# Side-chain swaps in a minibinder against a molybdate transport regulator

The target was the molybdate transport system regulatory protein from Rhodospirillales.

Target sequence: MSSEETLNLQLRLKIRLENGTIGPGKIALLEHVEKEGSISAAGRALGVPFRRAWLLIETLNQALGRPVVQTTQGGRSGGGAKLTPLGARVVALYRGAQAQTDALRVELRESLARALDAPDS

Starting binder: DEEEEEEEEDEELEELIELLEELDKRLERLEKSGDEEEIRKVEKEMAKLGKILVKEFPDRLEEYDDFDD

Co-folded model of the target and the binder:
């Protein structure tokens, strides 16, 4: 079929730290915590049960050495939560880096296409 | 011995996940009833088990990093 389908190149930004990683799933979860106001609601928005959402957040806390989510005293429903200032900054840094990665993906696809068209000598 | 050790870690990991899944189911039922004291107790227990899981099996949780949103 077309060579464009063969070169459906994707990049996935994953930041590896000494004690863990920061990836797109964890960042999406944090964004939903801020929008939804609780970890369980954020998990439901992403189709992730509470235990998994909580574990993803805890792996971020361990990787960064500081909490990225804090509980709120809203009192209306148990388990209220929002991002800490660190959590909000991490989301912003990741999304900024991902935007640059998206631009790089376009250049890499063109470069790879040229490499595939080059003769083996 | 490394293969035996990996199998023991898989069993411990599965046991912790099963406990967390049971607490997840209990939490779902409690959210419907609105029993806030029991919800907090379950959340505390989940936090204790979750911290053990992250501390003891950090390399086995990378699968949770890479899900599509």
């Amino acid at each position: 079929m077309s060579s464009e389908e063969t070169l459906n190149l994707q990049l996935r930004l994953k930041i590896r730290l000494e004690n863990g990683t920061i990836g797109p799933g964890k960042i999406a979860l944090l964004e939903h915590v801020e929008k939804e106001g609780s970890i369980s609601a954020a998990g439901r928005a992403l189709g992730v049960p509470f235990r998994r959402a909580w574990l993803l957040i805890e792996t971020l806390n361990q990787a960064l050495g500081r909490p990225v989510v804090q509980t709120t005293q809203g009192g209306r429903s148990g388990g209220g939560a929002k991002l800490t200032p660190l959590g909000a900054r991490v989301v912003a840094l990741y999304r900024g880096a991902q935007a640059q990665t998206d631009a790089l993906r376009v250049e890499l696809r063109e470069s790879l296409a040229r490499a595939l068209d080059a003769p083996d000598s | 011995d490394e293969e035996e050790e990996e199998e023991e870690e898989d069993e411990e990991l599965e046991e912790l996940i099963e406990l967390l899944e049971e607490l997840d189911k209990r939490l779902e039922r409690l959210e419907k009833s609105g029993d806030e004291e029991e919800i907090r107790k379950v959340e505390k227990e989940m936090a204790k088990l979750g911290k053990i899981l992250v501390k003891e099996f950090p390399d086995r949780l990378e699968e949770y990093d890479d899900f599509d949103d």

All structures and binding effects here were computed, and none was measured.

## 1. Position 69

Serine in place of the binder's Asp69 appeared, by prediction, to boost binding. The starting design had no reliable pose, whereas this variant docked, with Ser69 grazing target Ala28 and Leu46. So light a contact hardly explained the gain. The variant became the parent, the design on which further swaps were made.

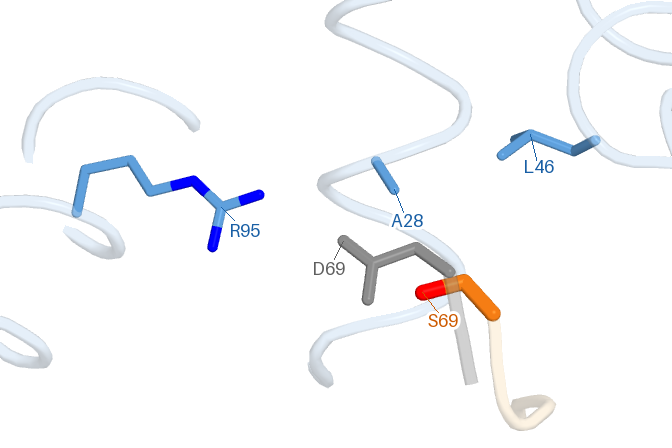
Serine in place of Asp69 near target Ala28, Leu46 and Arg95, with the old side chain gray, the new one orange and target residues blue. These views use one predicted model apiece and draw its polar contacts as dashes; only those that persist from model to model count as bonds in the text.

## 2. Position 43

With asparagine in place of Glu43, the variant was predicted to be a much weaker binder. In the parent's second helix, Glu43 had rested against target Phe50. The shorter side chain may have lost that support in this setting, but no dependable pose remained to show it.

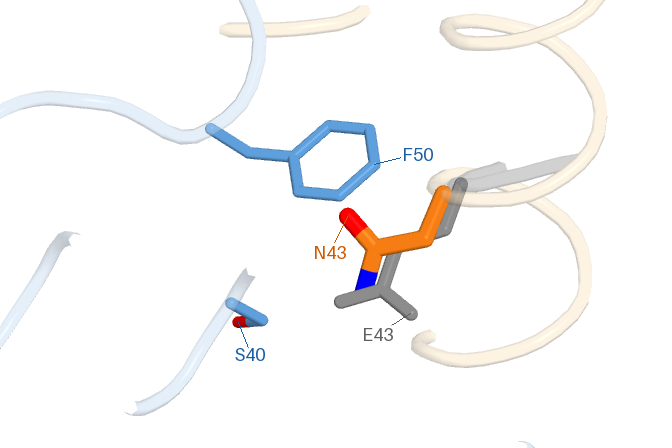
Asparagine in place of Glu43, overlaid on the parent's pose near target Ser40 and Phe50.

## 3. Positions 1, 40 and 66

The computed effect of serine in place of Asp1, alanine in place of Arg40 and glycine in place of Asp66 was a large reduction in binding, with no convincing pose. Asp1 had made no lasting contact, and Arg40 had only brushed target Arg76. Asp66, in the binder's tail, had lain against target Gly23 and hydrogen-bonded to the backbone of target Gly25 and Lys26, making it the likeliest loss.

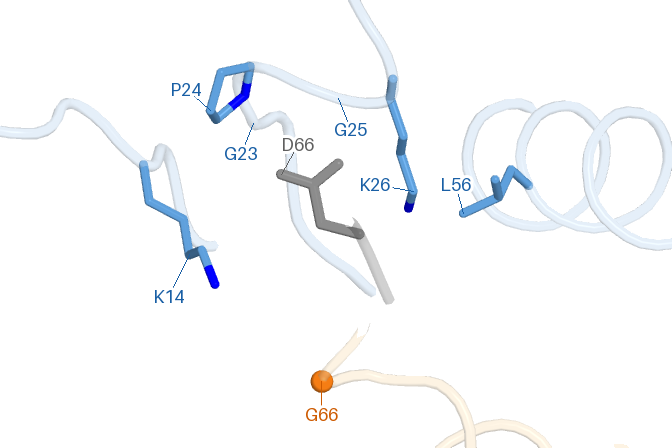
Glycine in place of Asp66, overlaid on the parent's pose near target Gly23, Gly25 and Lys26.

## 4. Positions 40 and 66

With serine in place of Arg40 and glycine in place of Asp66, affinity was expected to decrease. Docking was again uncertain. The shared glycine, with no side chain to accept hydrogen bonds, suggested a common cause, although Arg40 had changed both times.

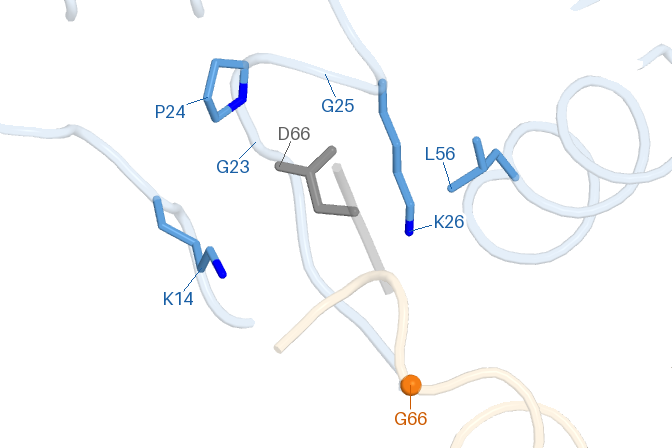
Glycine in place of Asp66, overlaid on the parent's pose beside target Gly23, Pro24, Gly25 and Lys26.

## 5. Positions 27, 43, 53 and 67

Methionine in place of Leu27, asparagine in place of Glu43, isoleucine in place of Leu53 and valine in place of Phe67 together improved predicted affinity. Met27 and Ile53 kept the contacts with target Phe50 and Leu55, respectively, while Val67 retained only target Leu56 from phenylalanine's wider patch. Asn43, unfavorable alone, now lay against target Trp54 and hydrogen-bonded to it, so its value apparently depended on its neighbors. The binder also gained packing through Leu20, Ile39 and Val42 and lost hydrogen bonds from Tyr64 and Asp65. All four swaps were carried forward.

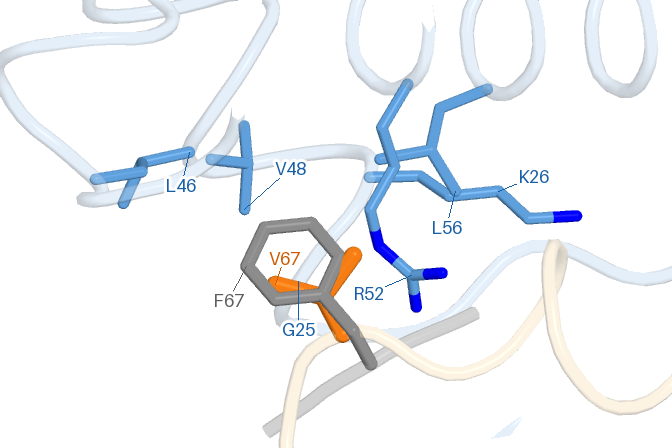
Valine in place of Phe67 near target Gly25, Val48 and Leu56.

## 6. Positions 20 and 68

Alanine in place of Leu20 and methionine in place of Asp68 appeared to boost modelled binding greatly. Ala20, in the first helix, still touched target Arg51 but no longer reached target Leu55. Position 68 traded a salt bridge with target Arg12 for packing against target Gly25, Leu46, Val48 and Leu56. A flexible, nonpolar side chain plausibly suited that greasy patch, though neither swap was tested alone. This became the parent.

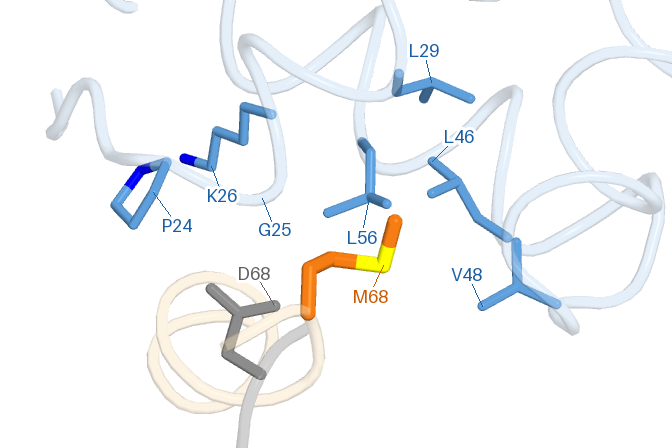
Methionine in place of Asp68 among target Gly25, Leu46, Val48 and Leu56.

## 7. Positions 39, 50, 61 and 65

A variant with phenylalanine in place of Ile39, histidine in place of both Gly50 and Leu61, and glutamine in place of Asp65 was predicted to bind far more weakly. It had no credible pose. Ile39 had packed against target Gly78, Leu61 against target Thr59, and Gly50 had sat near target Leu55 and Glu58. Rings may have crowded these sites, and glutamine could not reproduce Asp65's salt bridge to target Lys26.

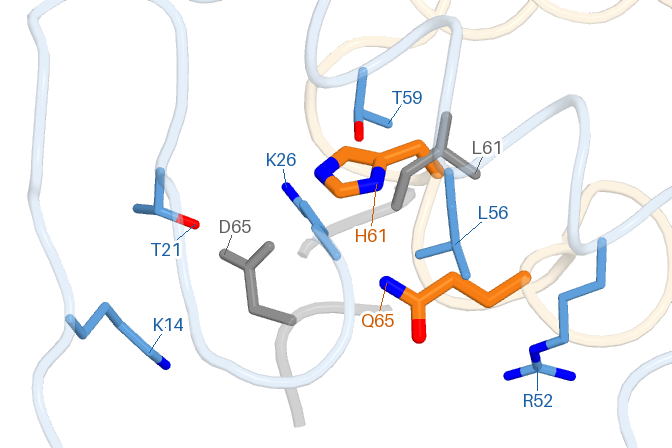
Glutamine in place of Asp65 and histidine in place of Leu61, overlaid on the parent's pose near target Lys26 and Thr59.

## 8. Positions 24 and 47

The predicted effect of arginine in place of Asp24 and asparagine in place of Ala47 was a steep reduction in binding. No reliable complex emerged. Asp24 had engaged target Arg51 through packing, a salt bridge and a hydrogen bond to its backbone, so a positive charge there was probably repelled. Asparagine may also have fitted poorly where Ala47 had met target Trp54.

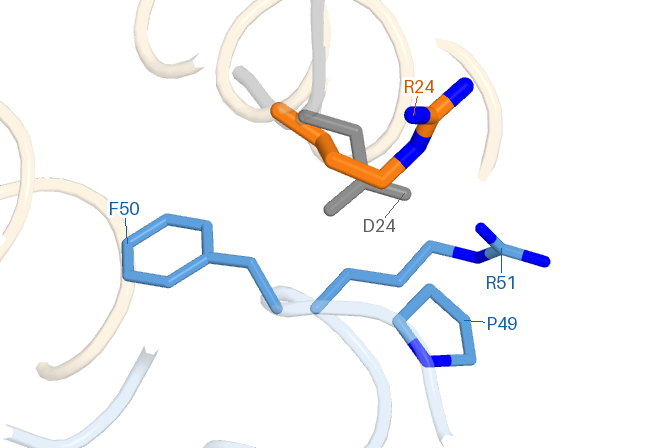
Arginine in place of Asp24, overlaid on the parent's pose near target Pro49, Phe50 and Arg51.

## 9. Positions 20, 43 and 66

With phenylalanine in place of Ala20, lysine in place of Asn43 and histidine in place of Asp66, affinity was expected to fall sharply. The pose became uncertain. Ala20 had touched target Arg51, Asn43 had engaged target Phe50 and Trp54, and Asp66 had by then paired with target Lys14. Added bulk or the lost negative charge could each have been responsible.

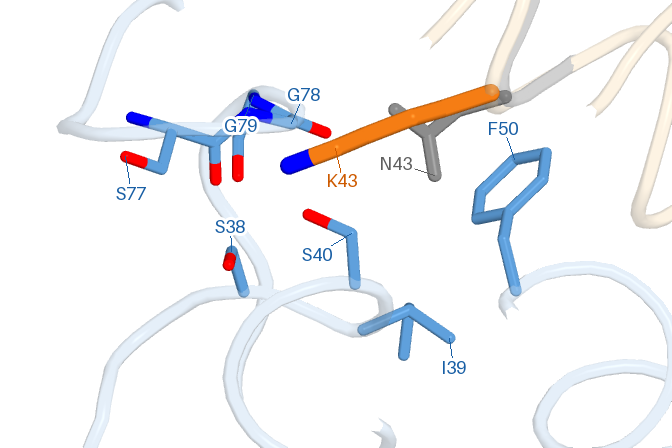
Lysine in place of Asn43, overlaid on the parent's pose near target Ser40, Phe50 and Gly78.

## 10. Position 65

Leucine in place of Asp65 greatly weakened predicted affinity and left no trustworthy pose. From the third helix, Asp65 had formed a salt bridge with target Lys26. In this parent, leucine apparently found nothing to compensate for that ion pair.

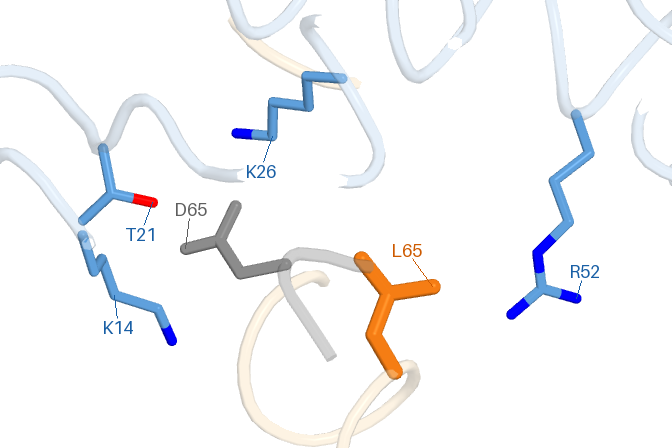
Leucine in place of Asp65, overlaid on the parent's pose near target Lys14, Lys26 and Arg52.

## 11. Positions 31, 36 and 64

Proline in place of Glu31, aspartate in place of Glu36 and asparagine in place of Tyr64 appeared to compromise computed binding. The binder docked differently. Glu31's hydrogen bond to target Ser40 and salt bridge to target Arg44 disappeared, and Tyr64's packing against target Arg52, Leu55 and Leu56 gave way to a backbone hydrogen bond with Arg52. Asp36 gained a hydrogen bond to target Gln73, seemingly too little in return.

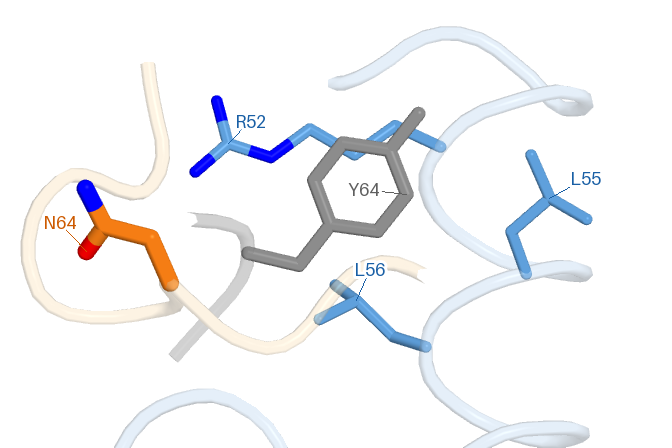
Asparagine in place of Tyr64 near target Arg52, Leu55 and Leu56.

## 12. Positions 50, 54 and 65

With alanine in place of both Gly50 and Val54, and leucine in place of Asp65, the variant was predicted to be the stronger binder. Ala50 packed against target Trp54, Leu55 and Glu58, where glycine had made only glancing contact. Ala54 kept target Glu58 and Gln62 but released Thr59. Leu65 gave up target Lys26 and settled against target Arg52, Leu55 and Leu56. Since this leucine had been strongly unfavorable alone, one or both alanines probably let the helices seat in a way that accommodated it. All three swaps were kept.

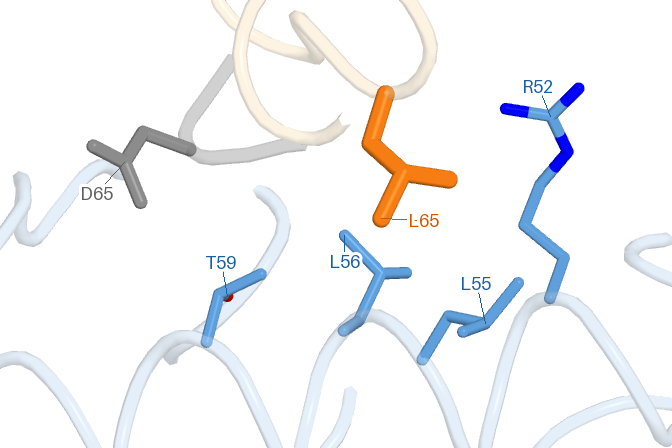
Leucine in place of Asp65 near target Arg52, Leu55 and Leu56, with the parent overlaid on the variant's pose.

## 13. Position 51

The modelled effect of arginine in place of Lys51 was essentially neutral. Both long, positive side chains lay against target Glu58, and the parent was retained.

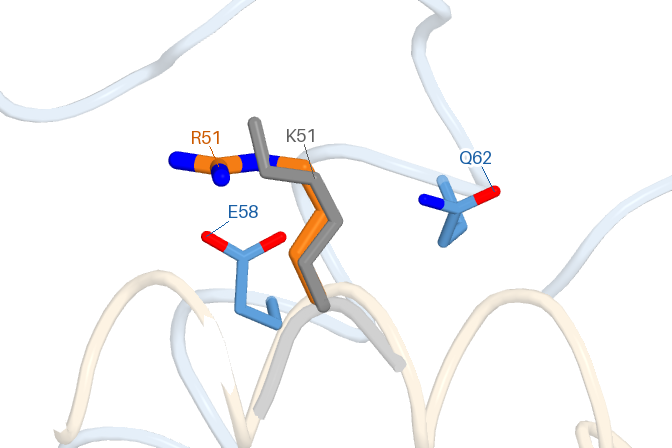
Arginine in place of Lys51 beside target Glu58 and Gln62.

## 14. Position 51 again

With isoleucine in place of Lys51, affinity was expected to stay about the same. Isoleucine also leaned on target Glu58, suggesting that charge mattered little here. New contacts from the binder's Tyr64 and Ser69 brought no clear benefit, and the swap was not kept.

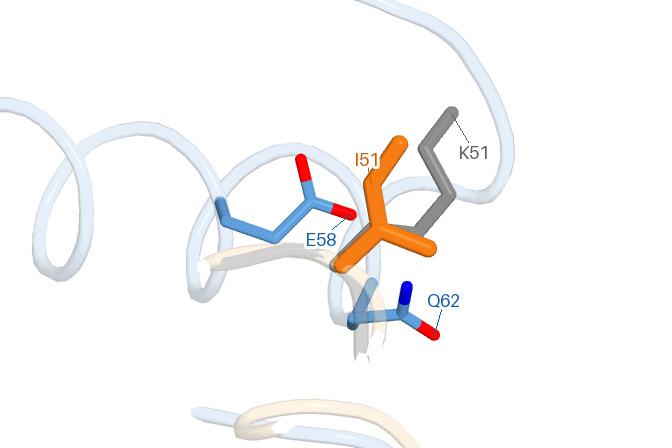
Isoleucine in place of Lys51 beside target Glu58 and Gln62.

## 15. Positions 17, 46, 51 and 55

Valine in place of Ile17, arginine in place of Met46, alanine in place of Lys51 and arginine in place of Lys55 severely weakened predicted affinity. No dependable pose survived. Ile17 and Lys55 had only skimmed the target, and position 51 had proved tolerant. Suspicion therefore fell on position 46, where methionine had nestled among target Phe50, Arg51 and Trp54 and arginine would have brought like charges together.

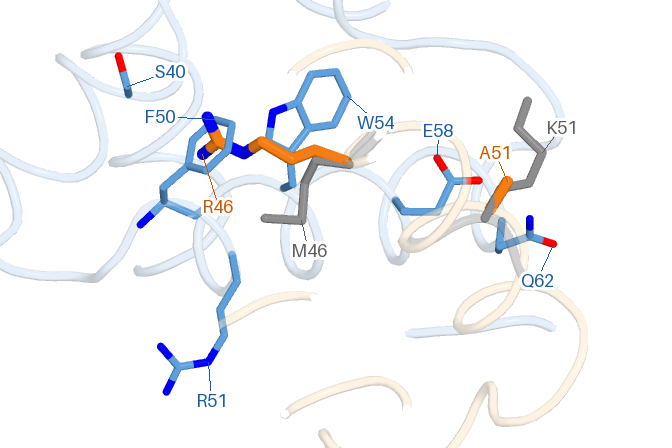
Arginine in place of Met46 and alanine in place of Lys51, overlaid on the parent's pose near target Phe50, Arg51, Trp54 and Glu58.

## 16. Positions 40 and 47

Alanine in place of Arg40 and glycine in place of Ala47 appeared neutral in the prediction. Ala40 preserved the packing and backbone-to-backbone hydrogen bond with target Gly78, so arginine's long side chain seemed dispensable. Gly47 loosened the contact with target Trp54 at no evident cost. The parent stayed.

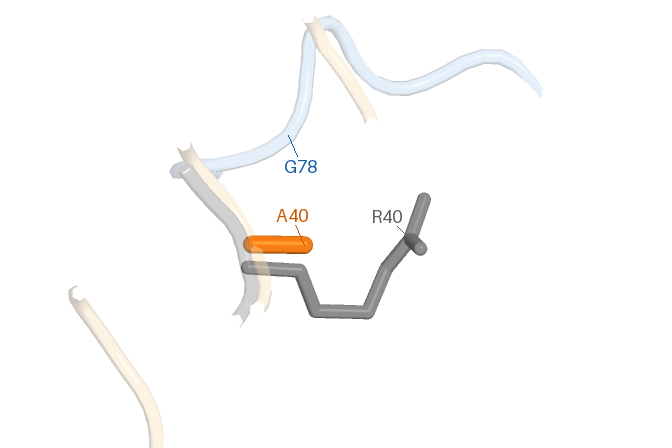
Alanine in place of Arg40 beside target Gly78.

## What the target favored

The best design came from step 12. It had a confidently modelled interface and was predicted to bind far better than the start.

Final binder: DEEEEEEEEDEELEELIELAEELDKRMERLEKSGDEEEIRKVNKEMAKLAKIIAKEFPDRLEEYLDVMS

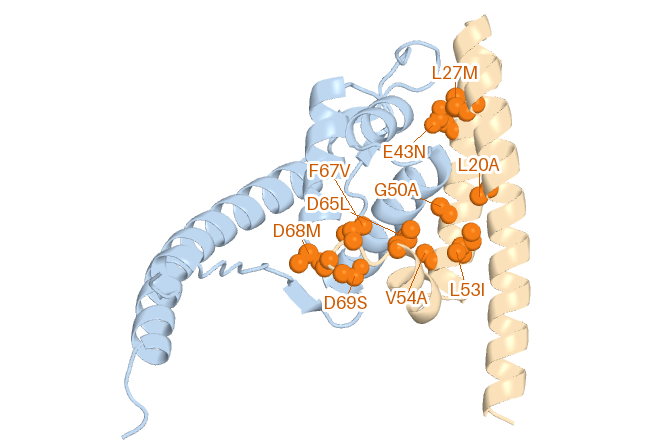
The whole final complex, with the target pale blue, the binder pale orange and side chains that differ from the start as orange spheres.

The predictions favored mostly nonpolar cover over target Phe50, Trp54, Leu55 and Leu56, supplied by the binder's Met27, Val42, Met46, Ile53, Leu61 and Leu65, with Asn43 hydrogen-bonding to Trp54. Small side chains suited binder positions 20, 47, 50 and 54, and methionine at 68 accompanied the largest gain. Around this core, acidic binder residues met the target's positive charges: Glu21 and Asp24 paired with Arg51, Glu31 with Arg44, and Glu62 with Lys26. Binder positions 39 and 40 held the target's loop at Gly78, with 40 and 51 tolerating quite different side chains.

The predictions argued against positive charge at binder positions 24 and 46, rings at 20, 39, 50 and 61, and removal of the acids at 31 and 66, although all these warnings came from combined swaps. Asn43 and Leu65 were favored only alongside their companion swaps, and each was strongly disfavored when introduced alone.